The target was formate dehydrogenase subunit delta from Halomonadaceae.

Target sequence: MALQQDEHLVRMVNQIAANLGGGRDEVQAVESIRNHVEKFWARSMKQRLIASLAKDDNELAPLARLATQQLAERQAQKER

Starting antibody Fv, numbered sequentially along its heavy and light chains: VH: QVQLQQSGPELVRPGVSVKISCKGSGHTSKYSAIHWVRQSHVKSLEWIGVILLFVGLTNYNQRFKGKATMTVDKSSSTAYLELARLTSEDSAIYYCSRQDSSYRRRFRYWGQGTTLTVSS VL: DIMLTQSPLSLPVSLGDQASISCRSSQGLQSSSGIYKLEWYLQKPGQSPKLLIYKLSNRVSGVPDRFSGSGSGTDFILKISRVEAEDLGVYYCFQSLSDPYTFGGGTKLEIK

Here is the predicted structure of the unmutated complex.
């Protein structure tokens, strides 16, 4: 069950990336995806998404991956 | 030209701890991950775990929880593997390997290996 | 844990022969998006393992086209169409579909 839920989160952020990434430069697209996740996702969902970077991260679309990596950096800075 | 330089061989008595280093150089993404893999005569290749260099996030093979501790020093691009309460079963060659984050290949670049011998 | 069983354990060949190395997994290795999480490595004596094939059948840049990977479900094969001396060593399959990631036991390609 946990593995299926983590796959679902990856699909969700990939869909967000597909919806927000079109036609813009990469920096703006990645920032939009990251901001959407920061604003609208529960803390536990964000933590599970970030953890996927150390597990099976080859299912993340390129923009979603970059957004998730930035999200992980920002969360690490907040916990200082 | 990515290089991974590991610390030298270790010969130790049972019961002690050792810490192996893996220093990266060359063109690298800050989002790279370092995997640790050991190779023994008995069990061949075993994945120990992975650590993300940029945040220190880890994922361990359950078999090695309590035995292995992975850390990073981001400023020097150096990953560490500490092995506790060593026994002769821990004698092996320990490799670090860097995952290419853009291609998701697990073991793209390898260190030269660090031979650990635990003798009585 | 996903078990990977390689056969044969030792594969003696003459130079120029075709070689086939089998890897069987205890469960399928395809992700929900259809990607096979299977890789092949070669380790020559005294060296670190070297990646040859990823995602079932993709050769790493610089790997000769005499190497090919294939398979489906739980059965996977690495073929070498014309074995050269530089191909000798131990071949390992590897899965990264499920935690913990696991290797096959190895197949030693050696001269008759």
């Amino acid at each position: 069950m946990a593995l299926q839920q983590d796959e679902h989160l990856v699909r969700m952020v990939n869909q967000i990336a597909a919806n927000l990434g079109g036609g813009r430069d990469e920096v703006q697209a990645v920032e939009s995806i990251r901001n959407h996740v920061e604003k609208f996702w529960a803390r536990s969902m964000k933590q599970r998404l970030i953890a996927s970077l150390a597990k099976d991260d080859n299912e993340l679309a390129p923009l979603a991956r970059l957004a998730t990596q930035q999200l992980a950096e920002r969360q690490a800075q907040k916990e200082r | 030209q990515v290089q991974l330089q590991q610390s030298g061989p270790e010969l130790v008595r049972p019961g002690v701890s050792v810490k192996i280093s893996c220093k990266g150089s060359g063109h690298t993404s800050k989002y790279s991950a370092i995997h640790w893999v050991r190779q023994s005569h008995v069990k061949s290749l075993e994945w120990i775990g992975v650590i993300l260099l940029f945040v220190g996030l880890t994922n361990y093979n359950q078999r090695f929880k309590g035995k292995a501790t992975m850390t990073v020093d981001k400023s020097s691009s150096t990953a560490y593997l500490e092995l506790a309460r060593l026994t002769s079963e821990d004698s092996a060659i320990y490799y670090c390997s860097r995952q290419d984050s853009s291609y998701r290949r697990r073991f793209r670049y390898w260190g030269q290996g660090t031979t650990l011998t635990v003798s009585s | 844990d996903i078990m990977l069983t390689q056969s044969p354990l030792s594969l003696p060949v003459s130079l120029g022969d075709q070689a086939s190395i089998s890897c069987r997994s205890s469960q399928g290795l395809q992700s929900s998006s259809g990607i096979y999480k299977l890789e092949w490595y070669l380790q020559k004596p005294g060296q670190s393992p070297k990646l040859l094939i990823y995602k079932l059948s993709n050769r790493v840049s610089g790997v000769p086209d005499r190497f090919s990977g294939s398979g489906s479900g739980t059965d996977f094969i690495l073929k070498i169409s014309r074995v050269e001396a530089e191909d000798l060593g131990v071949y390992y399959c590897f899965q990264s579909l499920s935690d913990p990631y696991t290797f096959g036991g190895g197949t030693k390609l050696e001269i008759k």

All structures and binding effects reported here were computed, not measured.

## Round 1

Heavy Phe54Ala was combined with heavy Thr58Val, both in CDR-H2. Phe54 had packed against target Gln69, Ala72 and Glu73, while Thr58 only grazed target Ala54. Predicted affinity diminished sharply versus the template, the best design so far. The variant could not be placed reliably on the target. Loss of the aromatic ring was a plausible cause, although the substitutions were not separated.

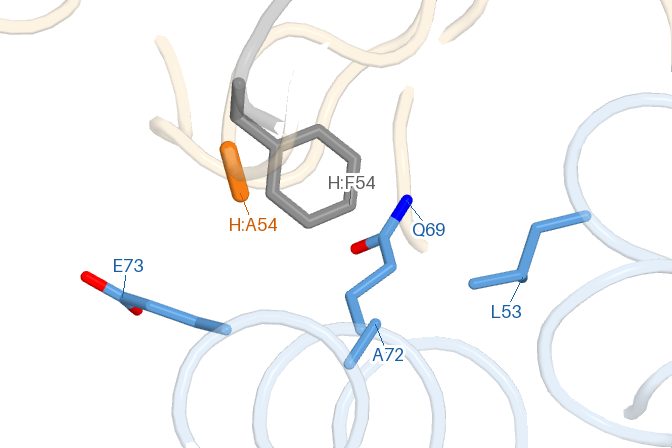
Heavy Phe54Ala near target Gln69, Ala72 and Glu73, with the old side chain gray, the new one orange and target residues blue. These views use one predicted model apiece and draw its polar contacts as dashes; a bond that most other predictions lack is treated as absent in the text.

## Round 2

Heavy Tyr31Trp replaced a CDR-H1 residue that packed against target Leu66, Gln69 and Glu73 and hydrogen-bonded to Glu73. With this substitution, the binder was expected to bind far less avidly. No dependable binding mode emerged. In these surroundings, the larger ring may have failed to compensate for the lost hydroxyl.

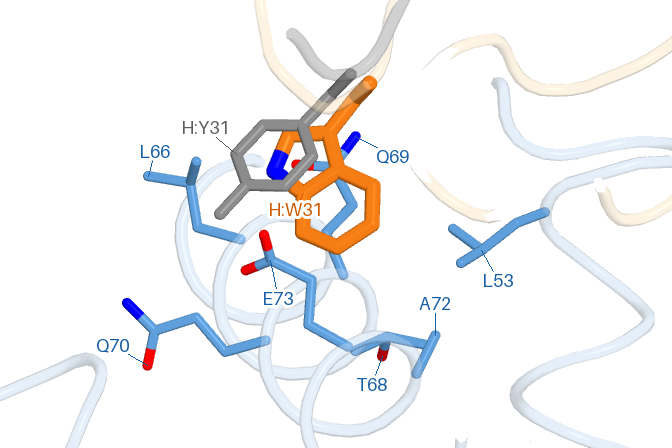
Heavy Tyr31Trp laid onto the earlier pose, near target Leu66, Gln69 and Glu73.

## Round 3

Heavy Val55His was paired with heavy Arg104Ser. Val55, in CDR-H2, had rested against target Ala72, and Arg104, in CDR-H3, had brushed target Asp57 and Asn58. Computed binding was down substantially against the template. The complex was too uncertain to assign contacts. A bulkier, polar histidine may have suited the alanine poorly, but its effect was not isolated.

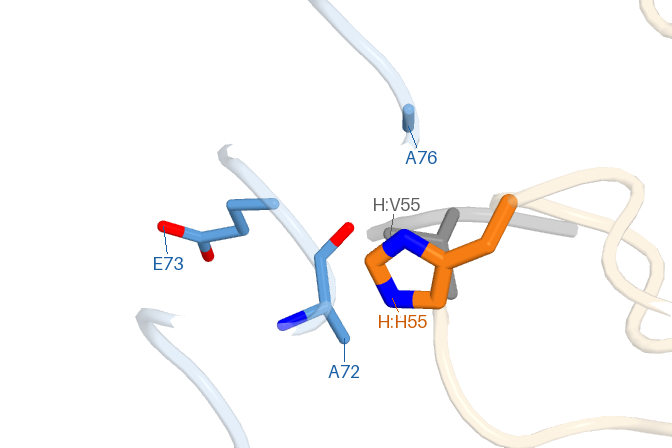
Heavy Val55His near target Ala72, Glu73 and Ala76.

## Round 4

Heavy Tyr31Asn exchanged the ring lying against target Leu66, Gln69 and Glu73 for a short amide. Predicted affinity fell far below that of the template. No reliable orientation was found. Asparagine can form hydrogen bonds, but probably lacked the reach and surface to cover this helix.

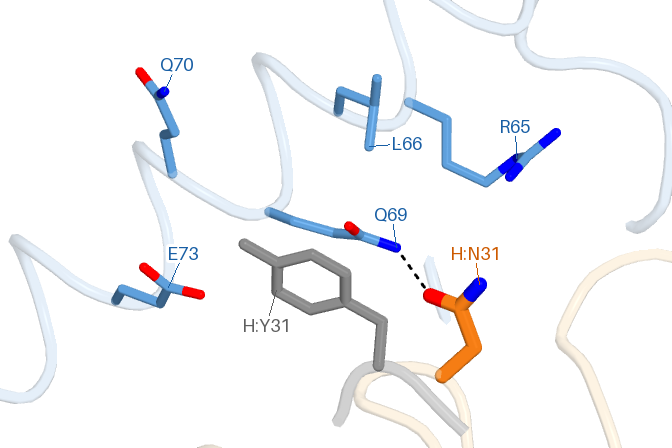
Heavy Tyr31Asn near target Leu66, Gln69 and Glu73.

## Round 5

Light Ile35Tyr altered a CDR-L1 residue in marginal contact with target Glu59. The model suggested that the variant may well bind much as before. The tyrosine made no persistent target contact, so its added bulk apparently went unused. The template was kept.

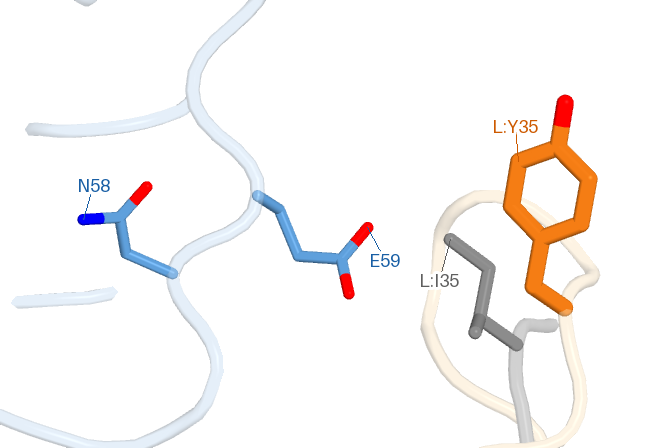
Light Ile35Tyr near target Asn58 and Glu59.

## Round 6

Heavy Val50Trp and heavy Arg104Trp introduced two large rings. Val50, in CDR-H2, had packed against target Ala54, whereas Arg104 had only skimmed target Asp57 and Asn58. Modelled binding was down steeply against the template. The variant had no well-defined placement. Crowding near target Ala54 was one possibility, although either tryptophan could have been responsible.

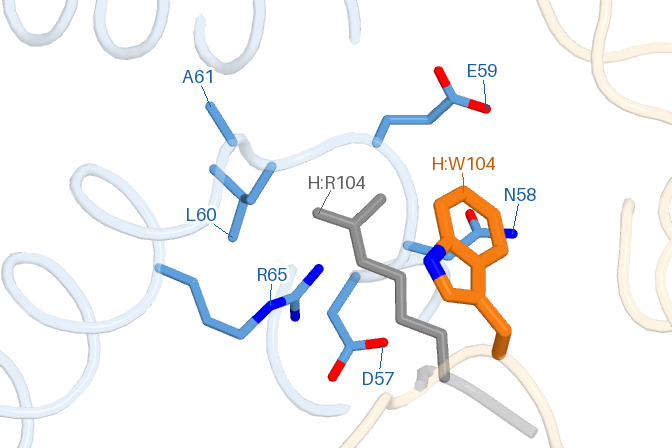
Heavy Arg104Trp laid onto the earlier pose, near target Asp57, Asn58 and Arg65.

## Round 7

Heavy Tyr31Gly removed the side chain that covered target Leu66, Gln69 and Glu73. Predicted affinity was greatly diminished. The binding mode was again unresolved. Glycine offers no side-chain packing and loosens the backbone, so this result and round 4 suggested that the position needed a substantial side chain.

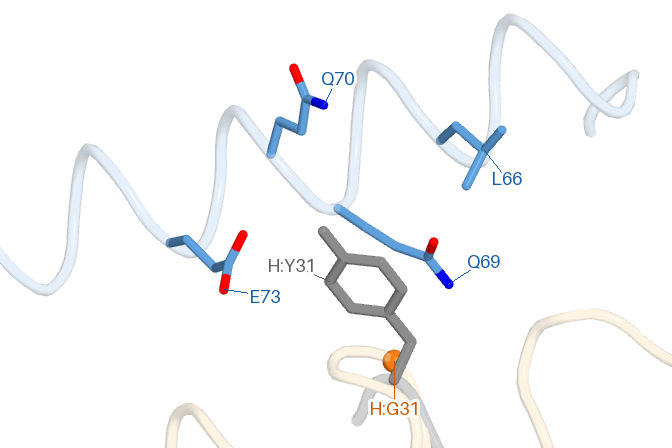
Heavy Tyr31Gly laid onto the earlier pose, near target Leu66, Gln69 and Glu73.

## Round 8

Heavy Phe54Leu placed an aliphatic side chain where the ring had met target Gln69, Ala72 and Glu73. With leucine, the binder was expected to bind much less avidly. No trustworthy complex was obtained. Hydrophobicity alone thus seemed insufficient, and the broad, flat face of phenylalanine probably mattered, consistent with round 1.

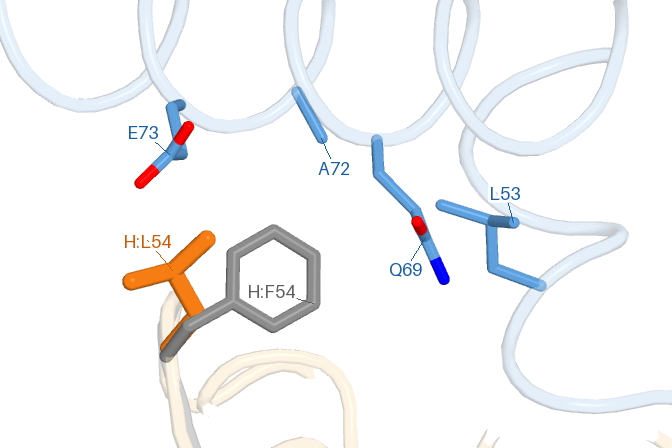
Heavy Phe54Leu near target Leu53, Gln69, Ala72 and Glu73.

## Round 9

Heavy Arg104Gly removed a side chain that lay at the fringe of target Asp57 and Asn58. Computed binding was essentially flat, and the template was kept. Glycine made no lasting contact, while light Lys37 gained packing against target Glu59. The arginine appeared dispensable, making its loss an unlikely explanation for rounds 3 and 6.

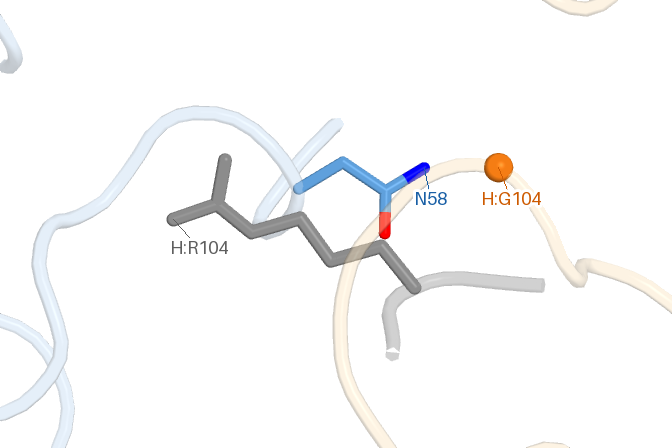
Heavy Arg104Gly near target Asn58, with the old binder laid onto the new pose.

## Round 10

Heavy Ala33Asn in CDR-H1 was combined with heavy Gln99Leu in CDR-H3. Neither original residue had touched the target consistently. Predicted affinity improved, and the variant became the template.

The binder shifted on the target. Asn33 hydrogen-bonded to the backbone of target Leu53, and Leu99 packed against target Asp56. That aspartate also gained a hydrogen bond and packing from heavy His35 and a salt bridge from heavy Arg108. Heavy Tyr31 lost contact with target Leu66, heavy Leu57 lost its packing on target Ala54, and heavy Asn59 lost its bond to that alanine's backbone. Enclosing Asp56 with polar partners probably outweighed these losses, though neither substitution could be credited alone.

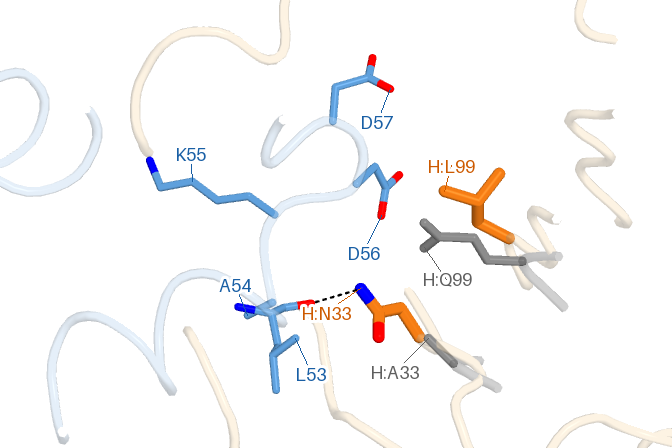
Heavy Ala33Asn and Gln99Leu near target Leu53, Ala54 and Asp56.

## Round 11

Light Ser31Pro was paired with light Tyr101Gly. Ser31, in CDR-L1, had hydrogen-bonded to target Glu59, and Tyr101, in CDR-L3, had lightly touched target Ala54, Lys55 and Asp56. The variant was expected to bind less avidly than the template.

Neither new residue held a target contact, and light Ser32 lost its hydrogen bonds to target Glu7 and Arg11. Heavy Tyr103 gained packing on target Pro62, and light Ser96 gained a bond to target Asp57. Proline lacks a hydroxyl and may have distorted CDR-L1, although the glycine could also have contributed.

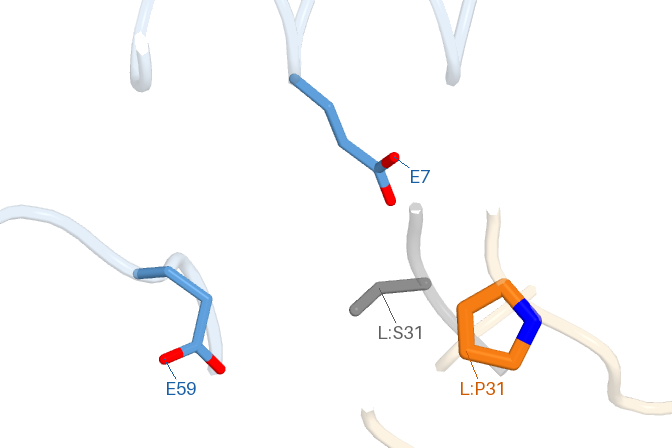
Light Ser31Pro near target Glu7 and Glu59.

## Round 12

Light Ser96Asn lengthened a CDR-L3 residue that had no stable target contact. Modelled binding was up against the template, and the substitution was carried forward.

Asn96 packed against target Asp56 and hydrogen-bonded to it. Heavy Arg106 gained a salt bridge and a hydrogen bond to the same aspartate's side chain and backbone, respectively. Light Lys37 gained a salt bridge with target Asp57, while heavy Val55 lost packing on target Glu73. The amide probably reached the acidic loop more readily than serine had, extending the polar network there.

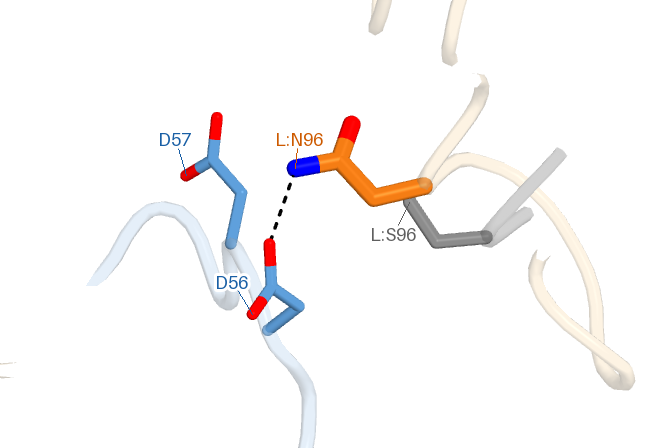
Light Ser96Asn near target Asp56 and Asp57.

## Round 13

Heavy Tyr103Val changed a CDR-H3 residue that did not regularly engage the target. Predicted affinity was retained, and the template stayed in place. Valine made only glancing contact with target Arg65, suggesting that this position contributed little with either side chain.

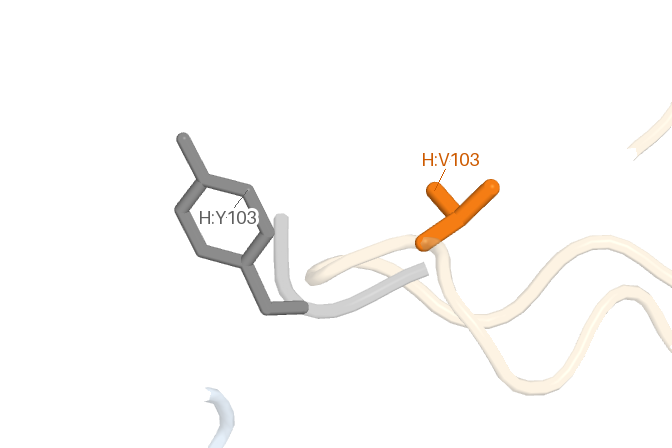
Heavy Tyr103Val, with the old binder laid onto the new pose and no target residue close enough to be drawn.

## Round 14

Heavy Arg106Lys altered the CDR-H3 residue that formed a salt bridge with target Asp56 and hydrogen-bonded to its backbone. With lysine, the binder was expected to bind about as before, and the template was kept.

Lys106 lost both interactions and lay near the like-charged target Arg65. However, heavy Val55 regained target Glu73, the backbone of heavy Ser102 bonded to Arg65, and heavy Tyr103 packed against target Leu63. These gains may have offset the losses.

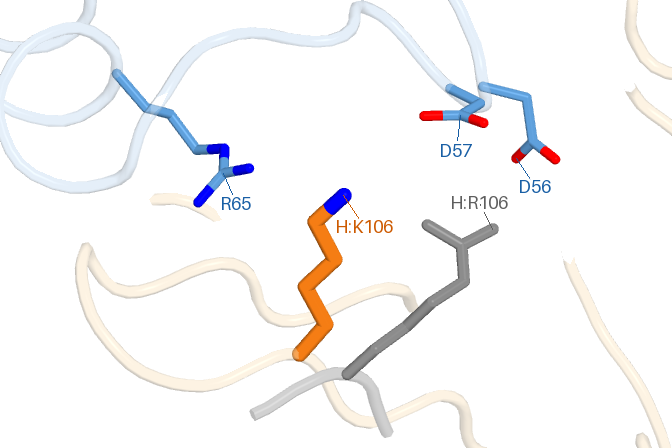
Heavy Arg106Lys near target Asp56, Asp57 and Arg65.

## Round 15

Heavy Leu52Phe enlarged a CDR-H2 residue that packed against target Leu53 and Ala54. Computed binding was down sharply against the template. Phe52 retained only the Leu53 contact. Heavy Tyr31 lost its hydrogen bond to target Glu73, and heavy Phe54 lost packing on target Gln69 and Ala72. The ring may have been too bulky for this site, displacing its neighbors.

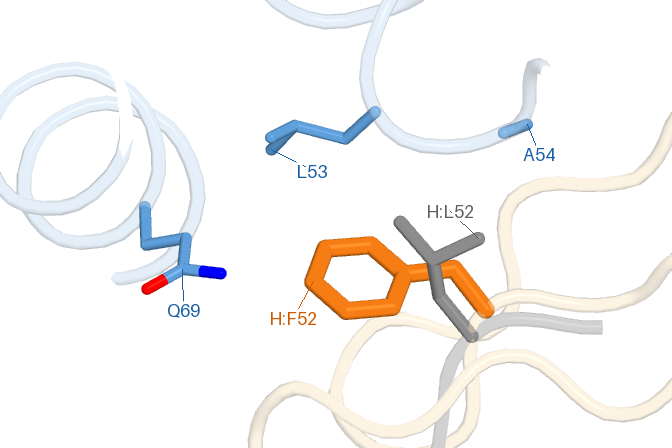
Heavy Leu52Phe near target Leu53, Ala54 and Gln69.

## Round 16

Heavy Tyr31Trp and Leu52Val were combined with light Leu97Tyr and Tyr101Val. Heavy Tyr31 had packed against target Gln69 and Glu73, bonding to the latter, and heavy Leu52 had contacted target Leu53 and Ala54. In CDR-L3, Leu97 had no regular contact, while Tyr101 packed against target Asp56 and bonded to its backbone. Predicted affinity improved, and this variant became the template.

Heavy Trp31 packed against target Gln69 and Ala72, and heavy Val52 kept the Ala54 contact. Light Tyr97 reached target Leu3, while light Val101 only grazed target Lys55. Heavy Asn33 gained packing on target Ala54 and hydrogen bonds to its backbone and to target Asp56. Heavy Lys30 lost its salt bridge with target Glu73, and heavy Phe54 lost contact with target Gln69 and Ala72.

Tyr31Trp alone had fared poorly in round 2, so its effect appeared to depend on context. The smaller Val52 or the earlier shift in pose may have accommodated it, but no individual contribution was isolated.

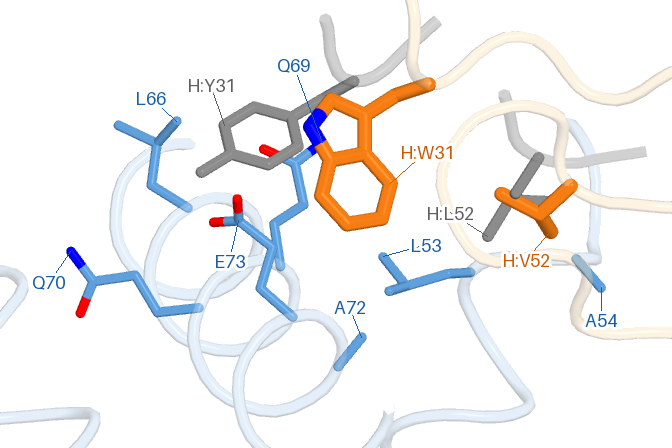
Heavy Tyr31Trp and Leu52Val near target Leu53, Ala54, Gln69 and Ala72.

## Round 17

Light Ser31Tyr was paired with light Lys55Trp in CDR-L2. Ser31 had hydrogen-bonded to target Glu59, and light Lys55 had packed against target Asp57. The variant was expected to bind far less avidly than the template.

Light Tyr31 packed against target Leu3 and Glu7 instead, and light Trp55 kept the Asp57 contact. Packing was lost between heavy Trp31 and target Ala72, heavy Leu57 and target Ala51, and light Ile35 and target Glu59. Removing a hydrogen bond and a positive charge beside the acidic loop probably cost more than the rings supplied.

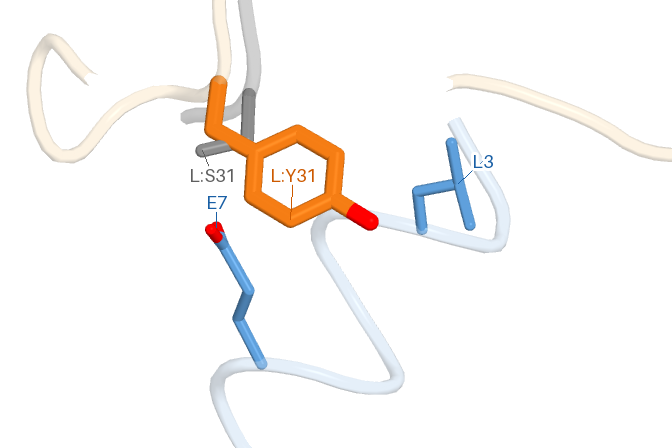
Light Ser31Tyr near target Leu3 and Glu7, with the old binder laid onto the new pose.

## Round 18

Light Ser32Leu replaced a CDR-L1 residue that hydrogen-bonded to target Glu7 and Arg11. Modelled binding was about flat, and the template was kept. Leu32 bonded to Glu7 through its backbone and packed against target Glu7, His8 and Arg11, apparently trading polar contacts for packing of similar value.

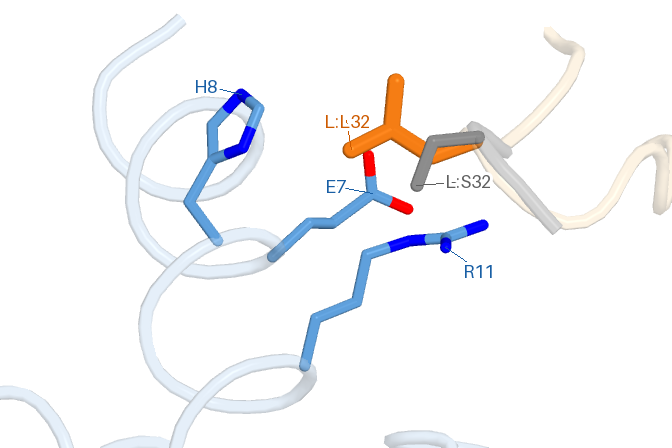
Light Ser32Leu near target Glu7, His8 and Arg11.

## Final design and target preferences

The best design came from round 16 and was predicted to bind far better than the start, with a confidently modelled interface. It carried heavy Tyr31Trp, Ala33Asn, Leu52Val and Gln99Leu, and light Ser96Asn, Leu97Tyr and Tyr101Val.

Final sequence: VH: QVQLQQSGPELVRPGVSVKISCKGSGHTSKWSNIHWVRQSHVKSLEWIGVIVLFVGLTNYNQRFKGKATMTVDKSSSTAYLELARLTSEDSAIYYCSRLDSSYRRRFRYWGQGTTLTVSS VL: DIMLTQSPLSLPVSLGDQASISCRSSQGLQSSSGIYKLEWYLQKPGQSPKLLIYKLSNRVSGVPDRFSGSGSGTDFILKISRVEAEDLGVYYCFQNYSDPVTFGGGTKLEIK

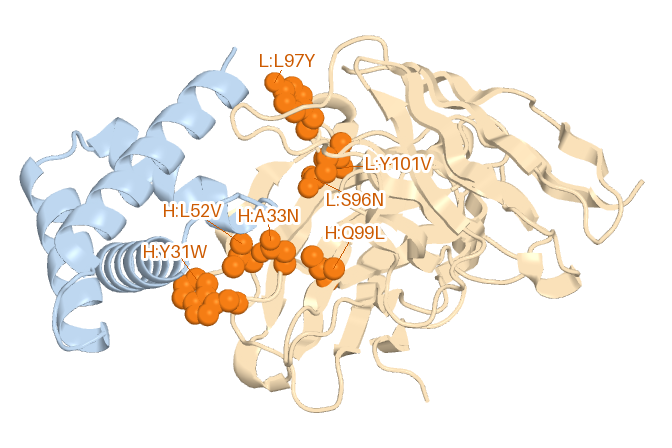
The final complex, with the target pale blue, the binder pale orange and side chains differing from the start as orange spheres.

The predictions favored hydrogen-bonding and positively charged partners for the target loop from Lys55 to Glu59. Target Asp56 was central, surrounded by heavy Asn33, His35, Leu99 and Arg108, with light Asn96 bonding to its backbone. Target Asp57 paired with heavy Arg106, target Glu59 with light Ser31, Ser33 and Lys37, and target Lys55 with light Asn96 and Asp99.

On the target's helices, the predictions favored nonpolar side chains of matched size. Compact heavy Val50 and Val52 suited target Ala54, and heavy Leu57 covered target Ile50 and Ala51. Aromatic residues at heavy 31 and 54 covered target Gln69, Ala72 and Glu73, with heavy Val55 against target Ala76. Light Tyr97 and Ser32 engaged the N-terminal helix, while heavy 103 and 104 and light 32 and 35 tolerated the single substitutions tried.

The predictions disfavored small residues at heavy 31, loss of the ring at heavy 54 and added bulk at heavy 52. Less certainly, because the evidence came from paired substitutions, they also argued against enlarging heavy Val50 or Val55 and against replacing light Ser31.